# Substitution by substitution: a minibinder against cytochrome b562

The surface this binder covers on Acinetobacter cytochrome b562 runs along a greasy N-terminal helix tipped with lysines, through a loop, and onto a helical face with a tryptophan and several charged side chains. The binder is a 94-residue, three-helix protein.

Target sequence: MKKLIISLLISGAAILTQNTMAADLDTDMWALAKNYKAFHKSENTSDALKSLDAMKFAANDAKQSVPNKLKSLAKDDVQVVGYQAGLDALIAEIDKTATLVQANQLDQAKNEAKNLLTIRDENHKKFK

Starting binder: SNPSMAEAIKLLLEIIALFAKLSKLEKNTVEWYETIVEILIKMADAAINLLEADEEEDEEEEEENDEQLSELYQKVSGQKSGYEKKLAEAKAAQ

Modelled complex:
Amino acid sequence: MKKLIISLLISGAAILTQNTMAADLDTDMWALAKNYKAFHKSENTSDALKSLDAMKFAANDAKQSVPNKLKSLAKDDVQVVGYQAGLDALIAEIDKTATLVQANQLDQAKNEAKNLLTIRDENHKKFK
Amino acid sequence: SNPSMAEAIKLLLEIIALFAKLSKLEKNTVEWYETIVEILIKMADAAINLLEADEEEDEEEEEENDEQLSELYQKVSGQKSGYEKKLAEAKAAQ
């Protein structure tokens, strides 16, 4: 199933071919997803913490980026403040998860990390 | 089945519908560009969901799929940014 869907998406993207522009915020979103997967697959505290640190770096980098749809707004606009607050909530959840890993509670940390996906999805709605 | 795979399938169906809509639109209009940007947003979302999908793959197959997804995501994200610029230009010309 996965391979079929990937092939269809690749074919669809080829139809829309155009000159590429830099997409720094999308890079941060990919890094979050990639490192979440790595964290979930980790089997030791060292690898788990490396993945969480990479997620935190991407989240902090995303805070310095403003989604295109918000770029015309003042810094104190409710949508910009909400974007920043959503990333702050994500960072706090990463830190909470890391605390469980540091306490050698990797299974509990993986269960806690389910909240990361919820927070990420709410923030993602704001990036669209 | 898992939520990420279900979401990826849903996004694929929406993308197919949007391509059908696109085929009926006049090229280089605001709505044509908006539809392309929406397709590209959904493709990026589908790539993330496919990356996160909890599907039993052997390690070699997973690595191959993850590499294809990374390449797809980079291409789609770059195309989205390019079309967003064209969309803004089209809106300014109205």

None of these binders was made or tested, so every structure and binding effect here is a prediction. Each step applies substitutions to the current lead, the best binder so far, and they are kept only if they improve on it. Substitutions always refer to the binder, and target residues are marked as such.

## Step 1: Asp45Ile and Glu64Asp

Problem: What do Asp45Ile in helix 2 and Glu64Asp in helix 3 do?

Solution: The pair is predicted to be tolerated, and the starting binder remains the lead. Ile45 trades a hydrogen bond to target His124 and a salt bridge to target Lys128 for packing against both. The shorter Asp64 loses the salt bridge to target Lys3. Neither bridge looks indispensable.

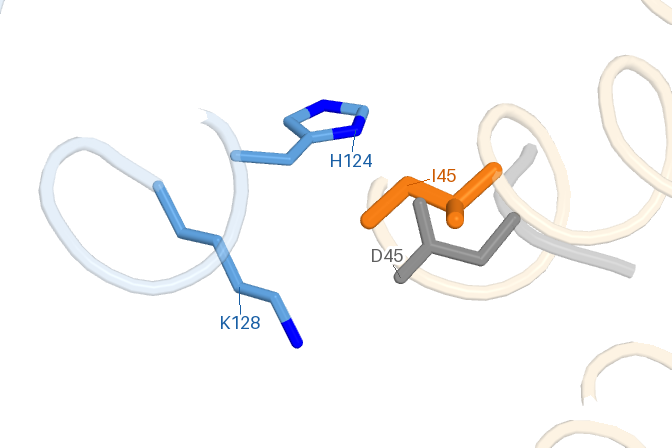
Asp45Ile beside target His124 and Lys128, with the old side chain gray, the new one orange and target residues blue. These views use one predicted model apiece and draw its polar contacts as dashes; only those that persist from model to model count as bonds in the text.

## Step 2: Asp45Glu and Ala46Phe

Problem: How do Asp45Glu and Ala46Phe, neighbors in helix 2, fare?

Solution: Computed binding is about unchanged. Glu45 keeps the aspartate's polar links, while Phe46 extends alanine's contact with target Leu9 to Ile5. Binder helix 1 loses some packing, which may cancel any gain.

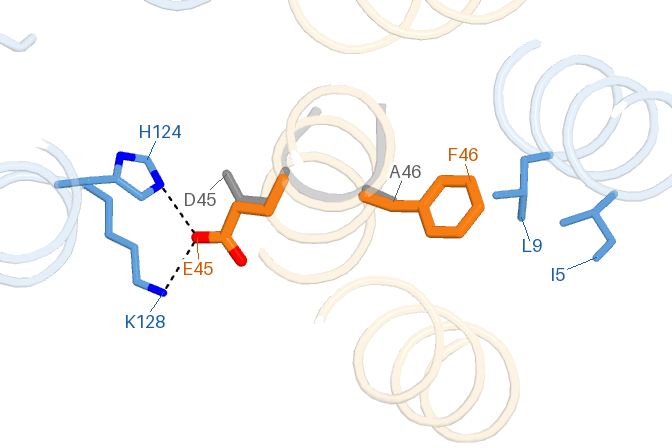
Asp45Glu and Ala46Phe with target Ile5, Leu9, His124 and Lys128.

## Step 3: Ala47Trp, Leu51Ala and Asn65Trp

Problem: What follows from Ala47Trp and Leu51Ala in helix 2, with Asn65Trp in helix 3?

Solution: Predicted affinity is lower, and no reliable complex emerges. Leu51 had rested against target Trp30, Ala33, Lys34 and Lys37, Asn65 against target Lys2 and Ile6, and Ala47 near target Trp30. Lost packing or crowding by the tryptophans could be responsible.

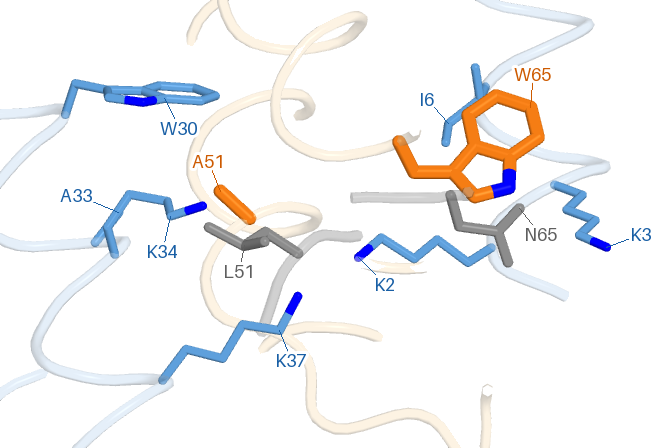
Leu51Ala and Asn65Trp with target Lys2, Lys3, Ile6, Trp30, Ala33, Lys34 and Lys37.

## Step 4: Ile48Glu, Glu52Ile and Lys75Gln

Problem: What happens with Ile48Glu and Glu52Ile in helix 2, plus Lys75Gln in helix 3?

Solution: Computed binding goes up, and this becomes the current lead. Glu48 retains isoleucine's packing on target Trp30 and Ala33 and adds salt bridges to target Arg120 and Lys128. Ile52 gives up its predecessor's Arg120 bridge to nestle against target Ala33, Tyr36 and Leu117. Gln75 hydrogen-bonds to target Thr17, which lysine only grazed. Swapping the acidic and greasy positions plausibly matches the surface better, though the three changes share the credit.

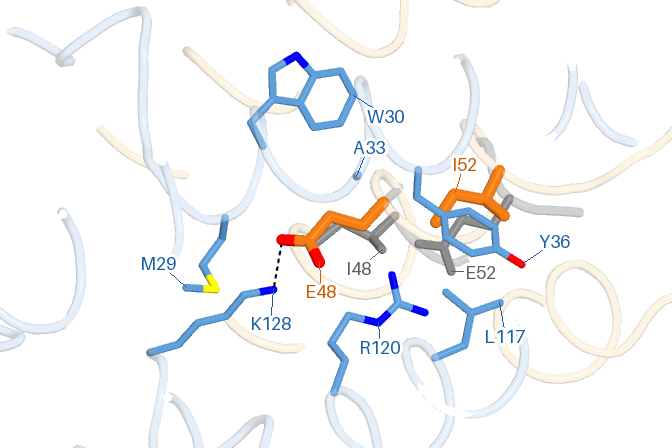
Ile48Glu and Glu52Ile with target Met29, Trp30, Ala33, Tyr36, Leu117, Arg120 and Lys128.

## Step 5: Ala44Leu and Gln74Lys

Problem: How does the lead respond to Ala44Leu in helix 2 and Gln74Lys in helix 3?

Solution: The variant is predicted to bind better and takes over as lead. Its direct contacts hardly explain why: Ala44 only brushed target Lys128, Leu44 brushes target Asp26, and Lys74 just reaches target Ala22, where glutamine had no lasting partner. Binder Leu69 now meets target Trp30, so the benefit may be indirect.

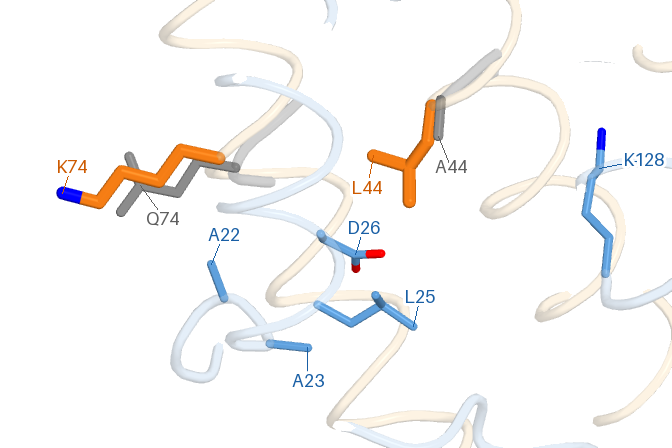
Ala44Leu and Gln74Lys with target Ala22, Ala23, Leu25, Asp26 and Lys128.

## Step 6: Ile52Leu and Ser81Thr

Problem: What do Ile52Leu in helix 2 and Ser81Thr in helix 3 change?

Solution: Predicted affinity is higher, and both are carried forward. Leu52 leans on target Lys37 instead of Ala33, Tyr36 and Leu117, while Thr81, like serine, skims the target loop from Thr20 to Ala23. Leucine suits helices better than isoleucine does, which may help, but the contacts offer no clear cause.

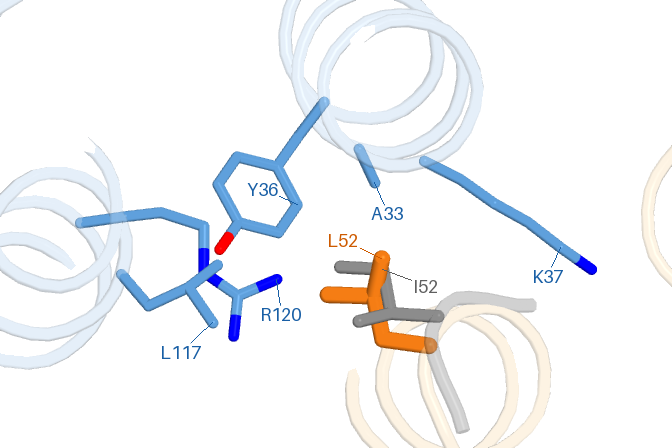
Ile52Leu with target Ala33, Tyr36, Lys37, Leu117 and Arg120.

## Step 7: Asp45Gly and Glu61Lys

Problem: What is the effect of Asp45Gly in helix 2 with Glu61Lys in helix 3?

Solution: Computed binding goes down. Glycine abandons target His124 and Lys128, and Lys61 largely loses glutamate's contact with target Lys3, perhaps through charge repulsion. Since isoleucine and glutamate were tolerated at 45, any cost there probably reflects the missing side chain or a floppier helix.

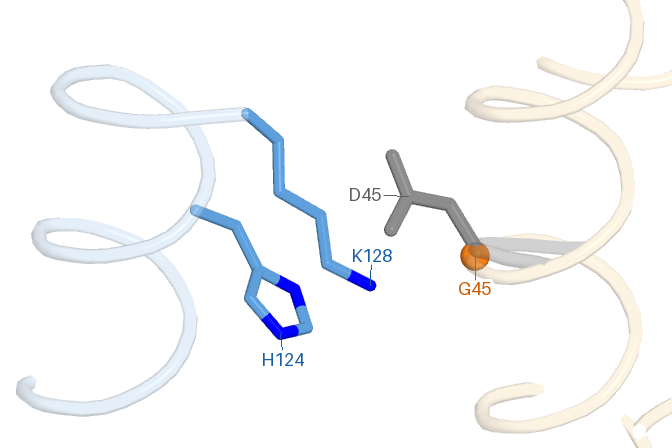
Asp45Gly with target His124 and Lys128.

## Step 8: Met5Ser, Met43Glu and Lys80Pro

Problem: What about one substitution per helix: Met5Ser, Met43Glu and Lys80Pro?

Solution: The trio is predicted to be damaging. Ser5 lets go of target Met1 and Lys2, and Pro80 forfeits the salt bridge to target Asp26 and may distort its helix. Methionine 43 lay against target Gly12 and Ala13. Its replacement hydrogen-bonds to the Ala13 backbone but puts a charge beside greasy target Leu9.

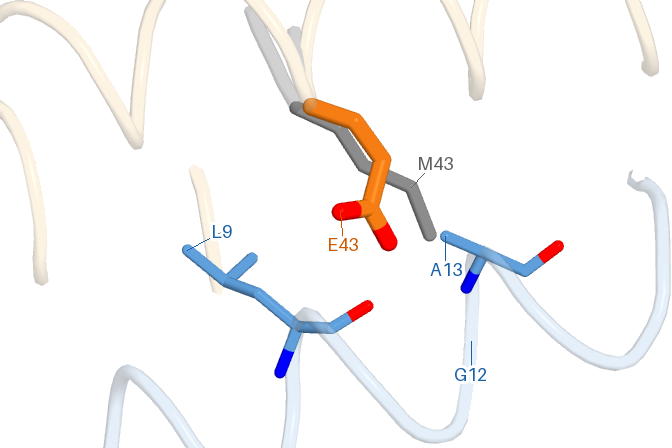
Met43Glu with target Leu9, Gly12 and Ala13.

## Step 9: Glu55Asp and Glu84Arg

Problem: How do Glu55Asp, in the loop after helix 2, and Glu84Arg, in helix 3, perform?

Solution: This binder is predicted to bind worse. Asp55 still touches target Lys2 but loses glutamate's hydrogen bonds to the backbone of target Met1 and Lys2, probably for lack of reach. Arg84 leaves target Asn68 and bonds to the target Lys128 backbone, but sits near the like charge of target Lys69.

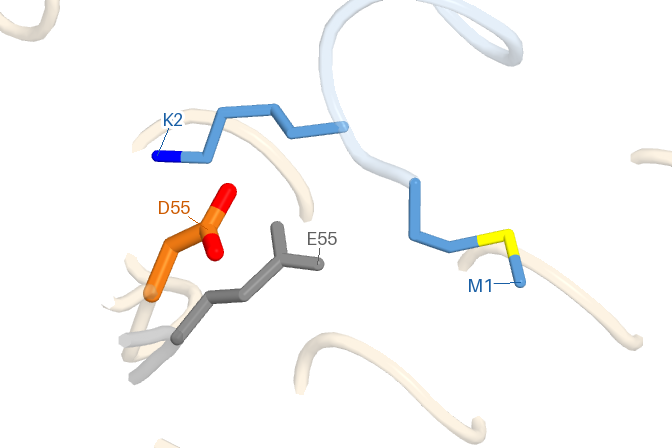
Glu55Asp with target Met1 and Lys2.

## Step 10: Glu48Asn and Glu62Asp

Problem: What comes of Glu48Asn in helix 2 and Glu62Asp in helix 3?

Solution: Predicted affinity is lower. Asn48 stays against target Trp30 but replaces the salt bridge to target Arg120 with a hydrogen bond. Asp62 keeps its bridges to target Lys37 and Lys41, though not the packing on Lys37. The lost charge at 48 is a plausible cause.

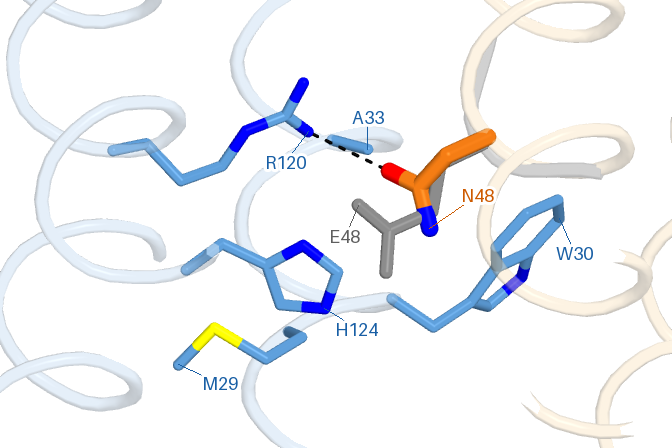
Glu48Asn with target Met29, Trp30, Ala33, Arg120 and His124.

## Step 11: Leu69Thr and Tyr83Thr

Problem: What do Leu69Thr and Tyr83Thr, both in helix 3, bring?

Solution: Computed binding goes down sharply. Thr69 holds target Trp30 but loses target Ile6. Tyr83 had hydrogen-bonded to target Thr17 and lain against Thr17 and Gln18, whereas threonine scarcely reaches Gln18. Both replacements seem too short to span the gap.

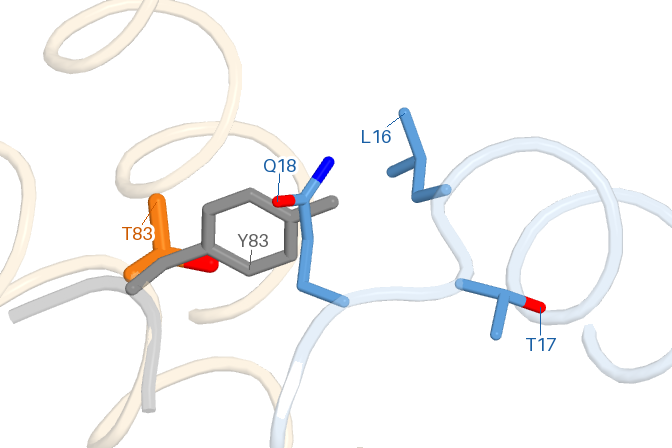
Tyr83Thr with target Leu16, Thr17 and Gln18.

## Step 12: Ile41Phe and Tyr83Trp

Problem: How do the aromatic substitutions Ile41Phe in helix 2 and Tyr83Trp in helix 3 fare?

Solution: They are predicted to be strongly damaging. Phe41 contacts target Lys128, as isoleucine did. Trp83 keeps target Gln18 and bonds to the target Leu16 backbone, but loses the hydrogen bonds to target Thr17. Aromatic bulk apparently cannot replace tyrosine's shape and hydroxyl, although Phe41 may contribute.

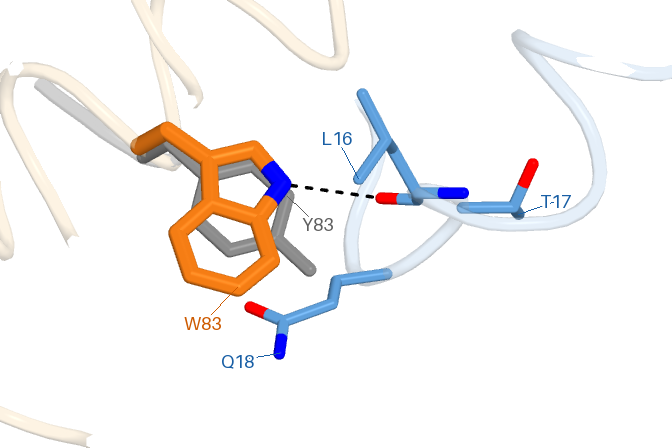
Tyr83Trp with target Leu16, Thr17 and Gln18.

## Step 13: Ala47Lys and Glu55Ser

Problem: What results from Ala47Lys in helix 2 and Glu55Ser in the following loop?

Solution: Predicted affinity is much lower, and the binder finds no dependable placement. Ala47 sat near target Leu9 and Trp30, where a long, charged side chain may not fit, echoing the tryptophan in step 3. Serine is also probably too short for Glu55's bonds to target Met1 and Lys2.

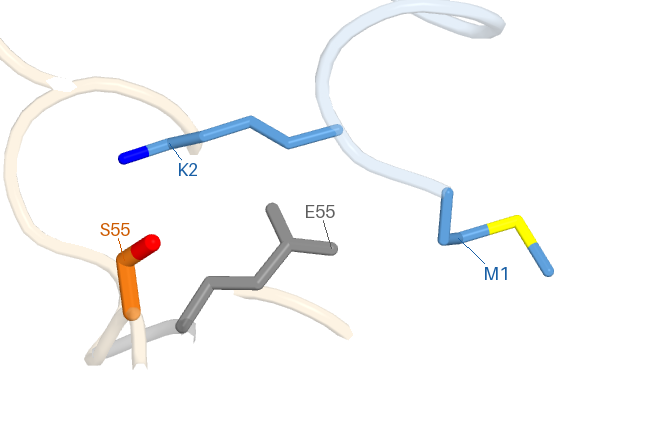
Glu55Ser with target Met1 and Lys2.

## Step 14: Phe19Gln and Ala46Glu

Problem: What happens with Phe19Gln in helix 1 and Ala46Glu in helix 2?

Solution: The pair is predicted to be advantageous and gives a new lead. Gln19 gives up phenylalanine's packing on target Gly12, Ile15 and Leu16, only grazing Gly12. Glu46 reaches target Ile5 as well as Leu9. Phe46 did the same in step 2 without a net gain, so the contacts leave this improvement unexplained.

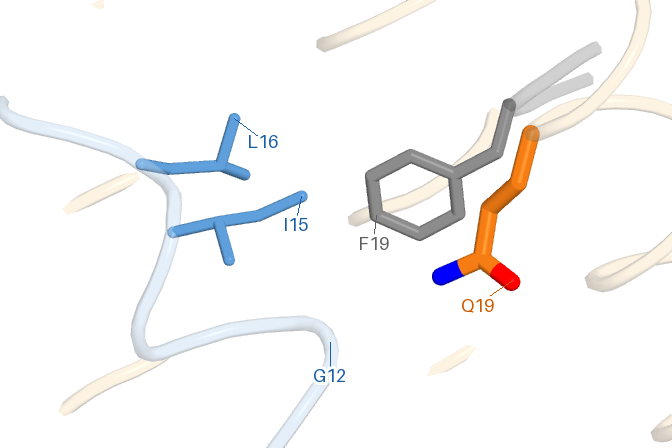
Phe19Gln with target Gly12, Ile15 and Leu16.

## Step 15: Glu46Gln and Tyr83Leu

Problem: How does the lead take Glu46Gln in helix 2 and Tyr83Leu in helix 3?

Solution: Computed binding goes down. Gln46 preserves the contacts with target Ile5 and Leu9. Leu83 retains target Gln18 but loses Leu16 and the Thr17 hydrogen bonds, making the missing tyrosine the likelier cause.

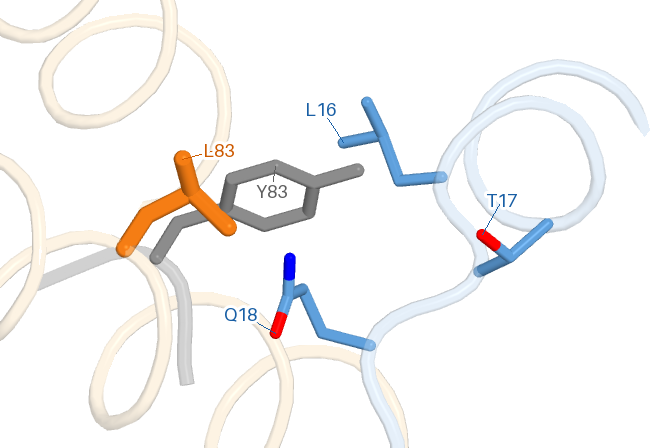
Tyr83Leu with target Leu16, Thr17 and Gln18.

## Step 16: Ile9Tyr and Asn65Ala

Problem: What do Ile9Tyr in helix 1 and Asn65Ala in helix 3 do?

Solution: Predicted affinity is about level, so the lead stands. Tyr9 settles against target Met1 and Ile5, where isoleucine only brushed Ile5. Ala65 loses the hydrogen bond to target Lys3 and most packing on target Lys2, Lys3 and Ile6. Gain and loss may offset each other.

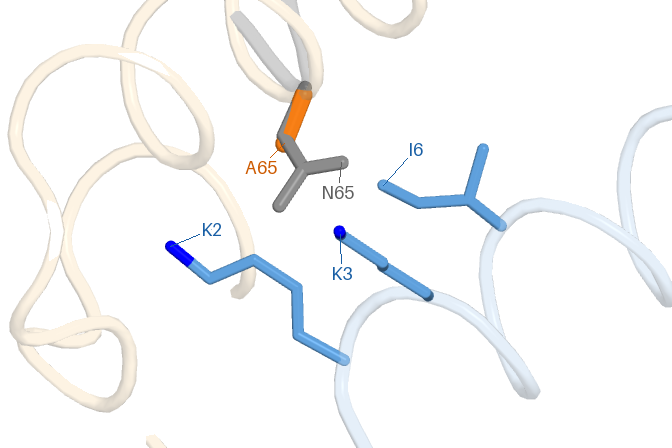
Asn65Ala with target Lys2, Lys3 and Ile6.

## Step 17: Met43Leu and Val76Ala

Problem: What follows from Met43Leu in helix 2 and Val76Ala in helix 3?

Solution: The variant is predicted to bind worse. Leu43 no longer rests on target Gly12, and position 76 stays marginal, brushing target Leu16 instead of Ala13. Unbranched methionine may fit the space over that glycine better than leucine or glutamate.

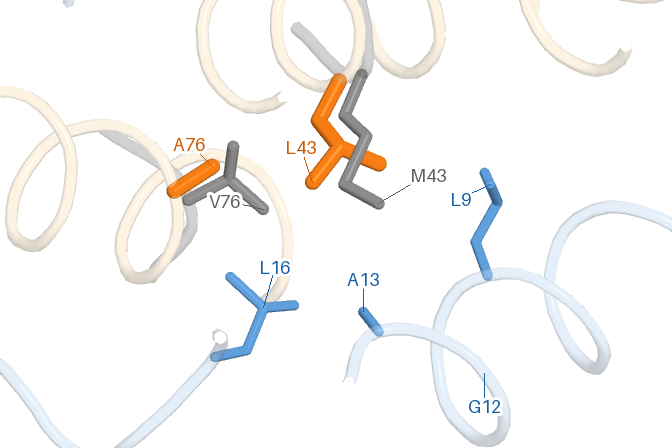
Met43Leu and Val76Ala with target Leu9, Gly12, Ala13 and Leu16.

## Step 18: Glu48Asn and Glu57Asp

Problem: What does Glu48Asn in helix 2 do alongside Glu57Asp in the following loop?

Solution: Predicted affinity is lower. Asn48 exchanges salt bridges to target Arg120 and Lys128 for a hydrogen bond to Arg120, and Asp57 loses its hold on target Lys2. That hold also vanished in step 16 without a net cost, which points toward position 48.

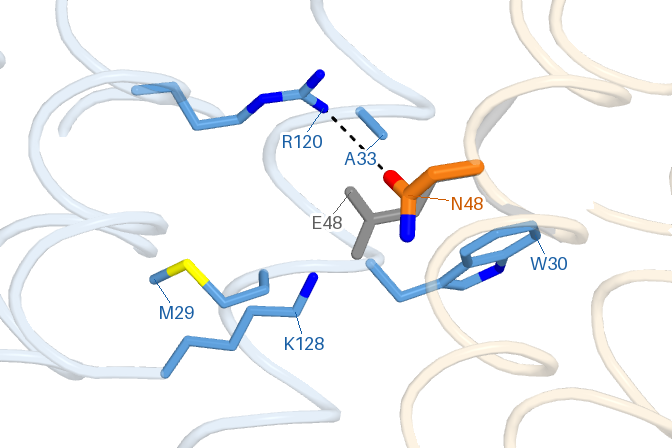
Glu48Asn with target Met29, Trp30, Ala33, Arg120 and Lys128.

## The resulting binder

The best design comes from step 14 and is predicted to bind far better than the start, with a confidently modelled interface. It carries Phe19Gln, Ala44Leu, Ala46Glu, Ile48Glu, Glu52Leu, Gln74Lys, Lys75Gln and Ser81Thr.

Final binder: SNPSMAEAIKLLLEIIALQAKLSKLEKNTVEWYETIVEILIKMLDEAENLLLADEEEDEEEEEENDEQLSELYKQVSGQKTGYEKKLAEAKAAQ

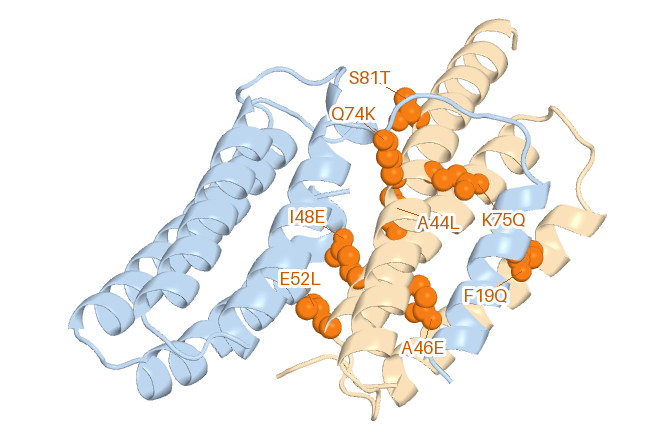
The final complex, with the target pale blue, the binder pale orange and the side chains that differ from the start as orange spheres.

## What this target wants

Every step combined substitutions, so these preferences are inferred. The predictions favor tyrosine at binder position 83, hydrogen-bonded to target Thr17. They also favor long acids on the binder: Glu48 facing target Arg120 and Lys128, Glu55 at the target's N-terminal backbone, and Glu62 beside target Lys37 and Lys41.

For packing, they favor binder Met43 over target Gly12, Leu51 and Leu69 around target Trp30, and Leu52 against target Lys37. Binder position 45 accepts an acid or isoleucine, and position 46 accommodates glutamate against target Ile5 and Leu9.

They disfavor replacing binder Tyr83, neutralizing Glu48, shortening Glu55, enlarging Ala47, and putting glycine or proline into the helices at the interface.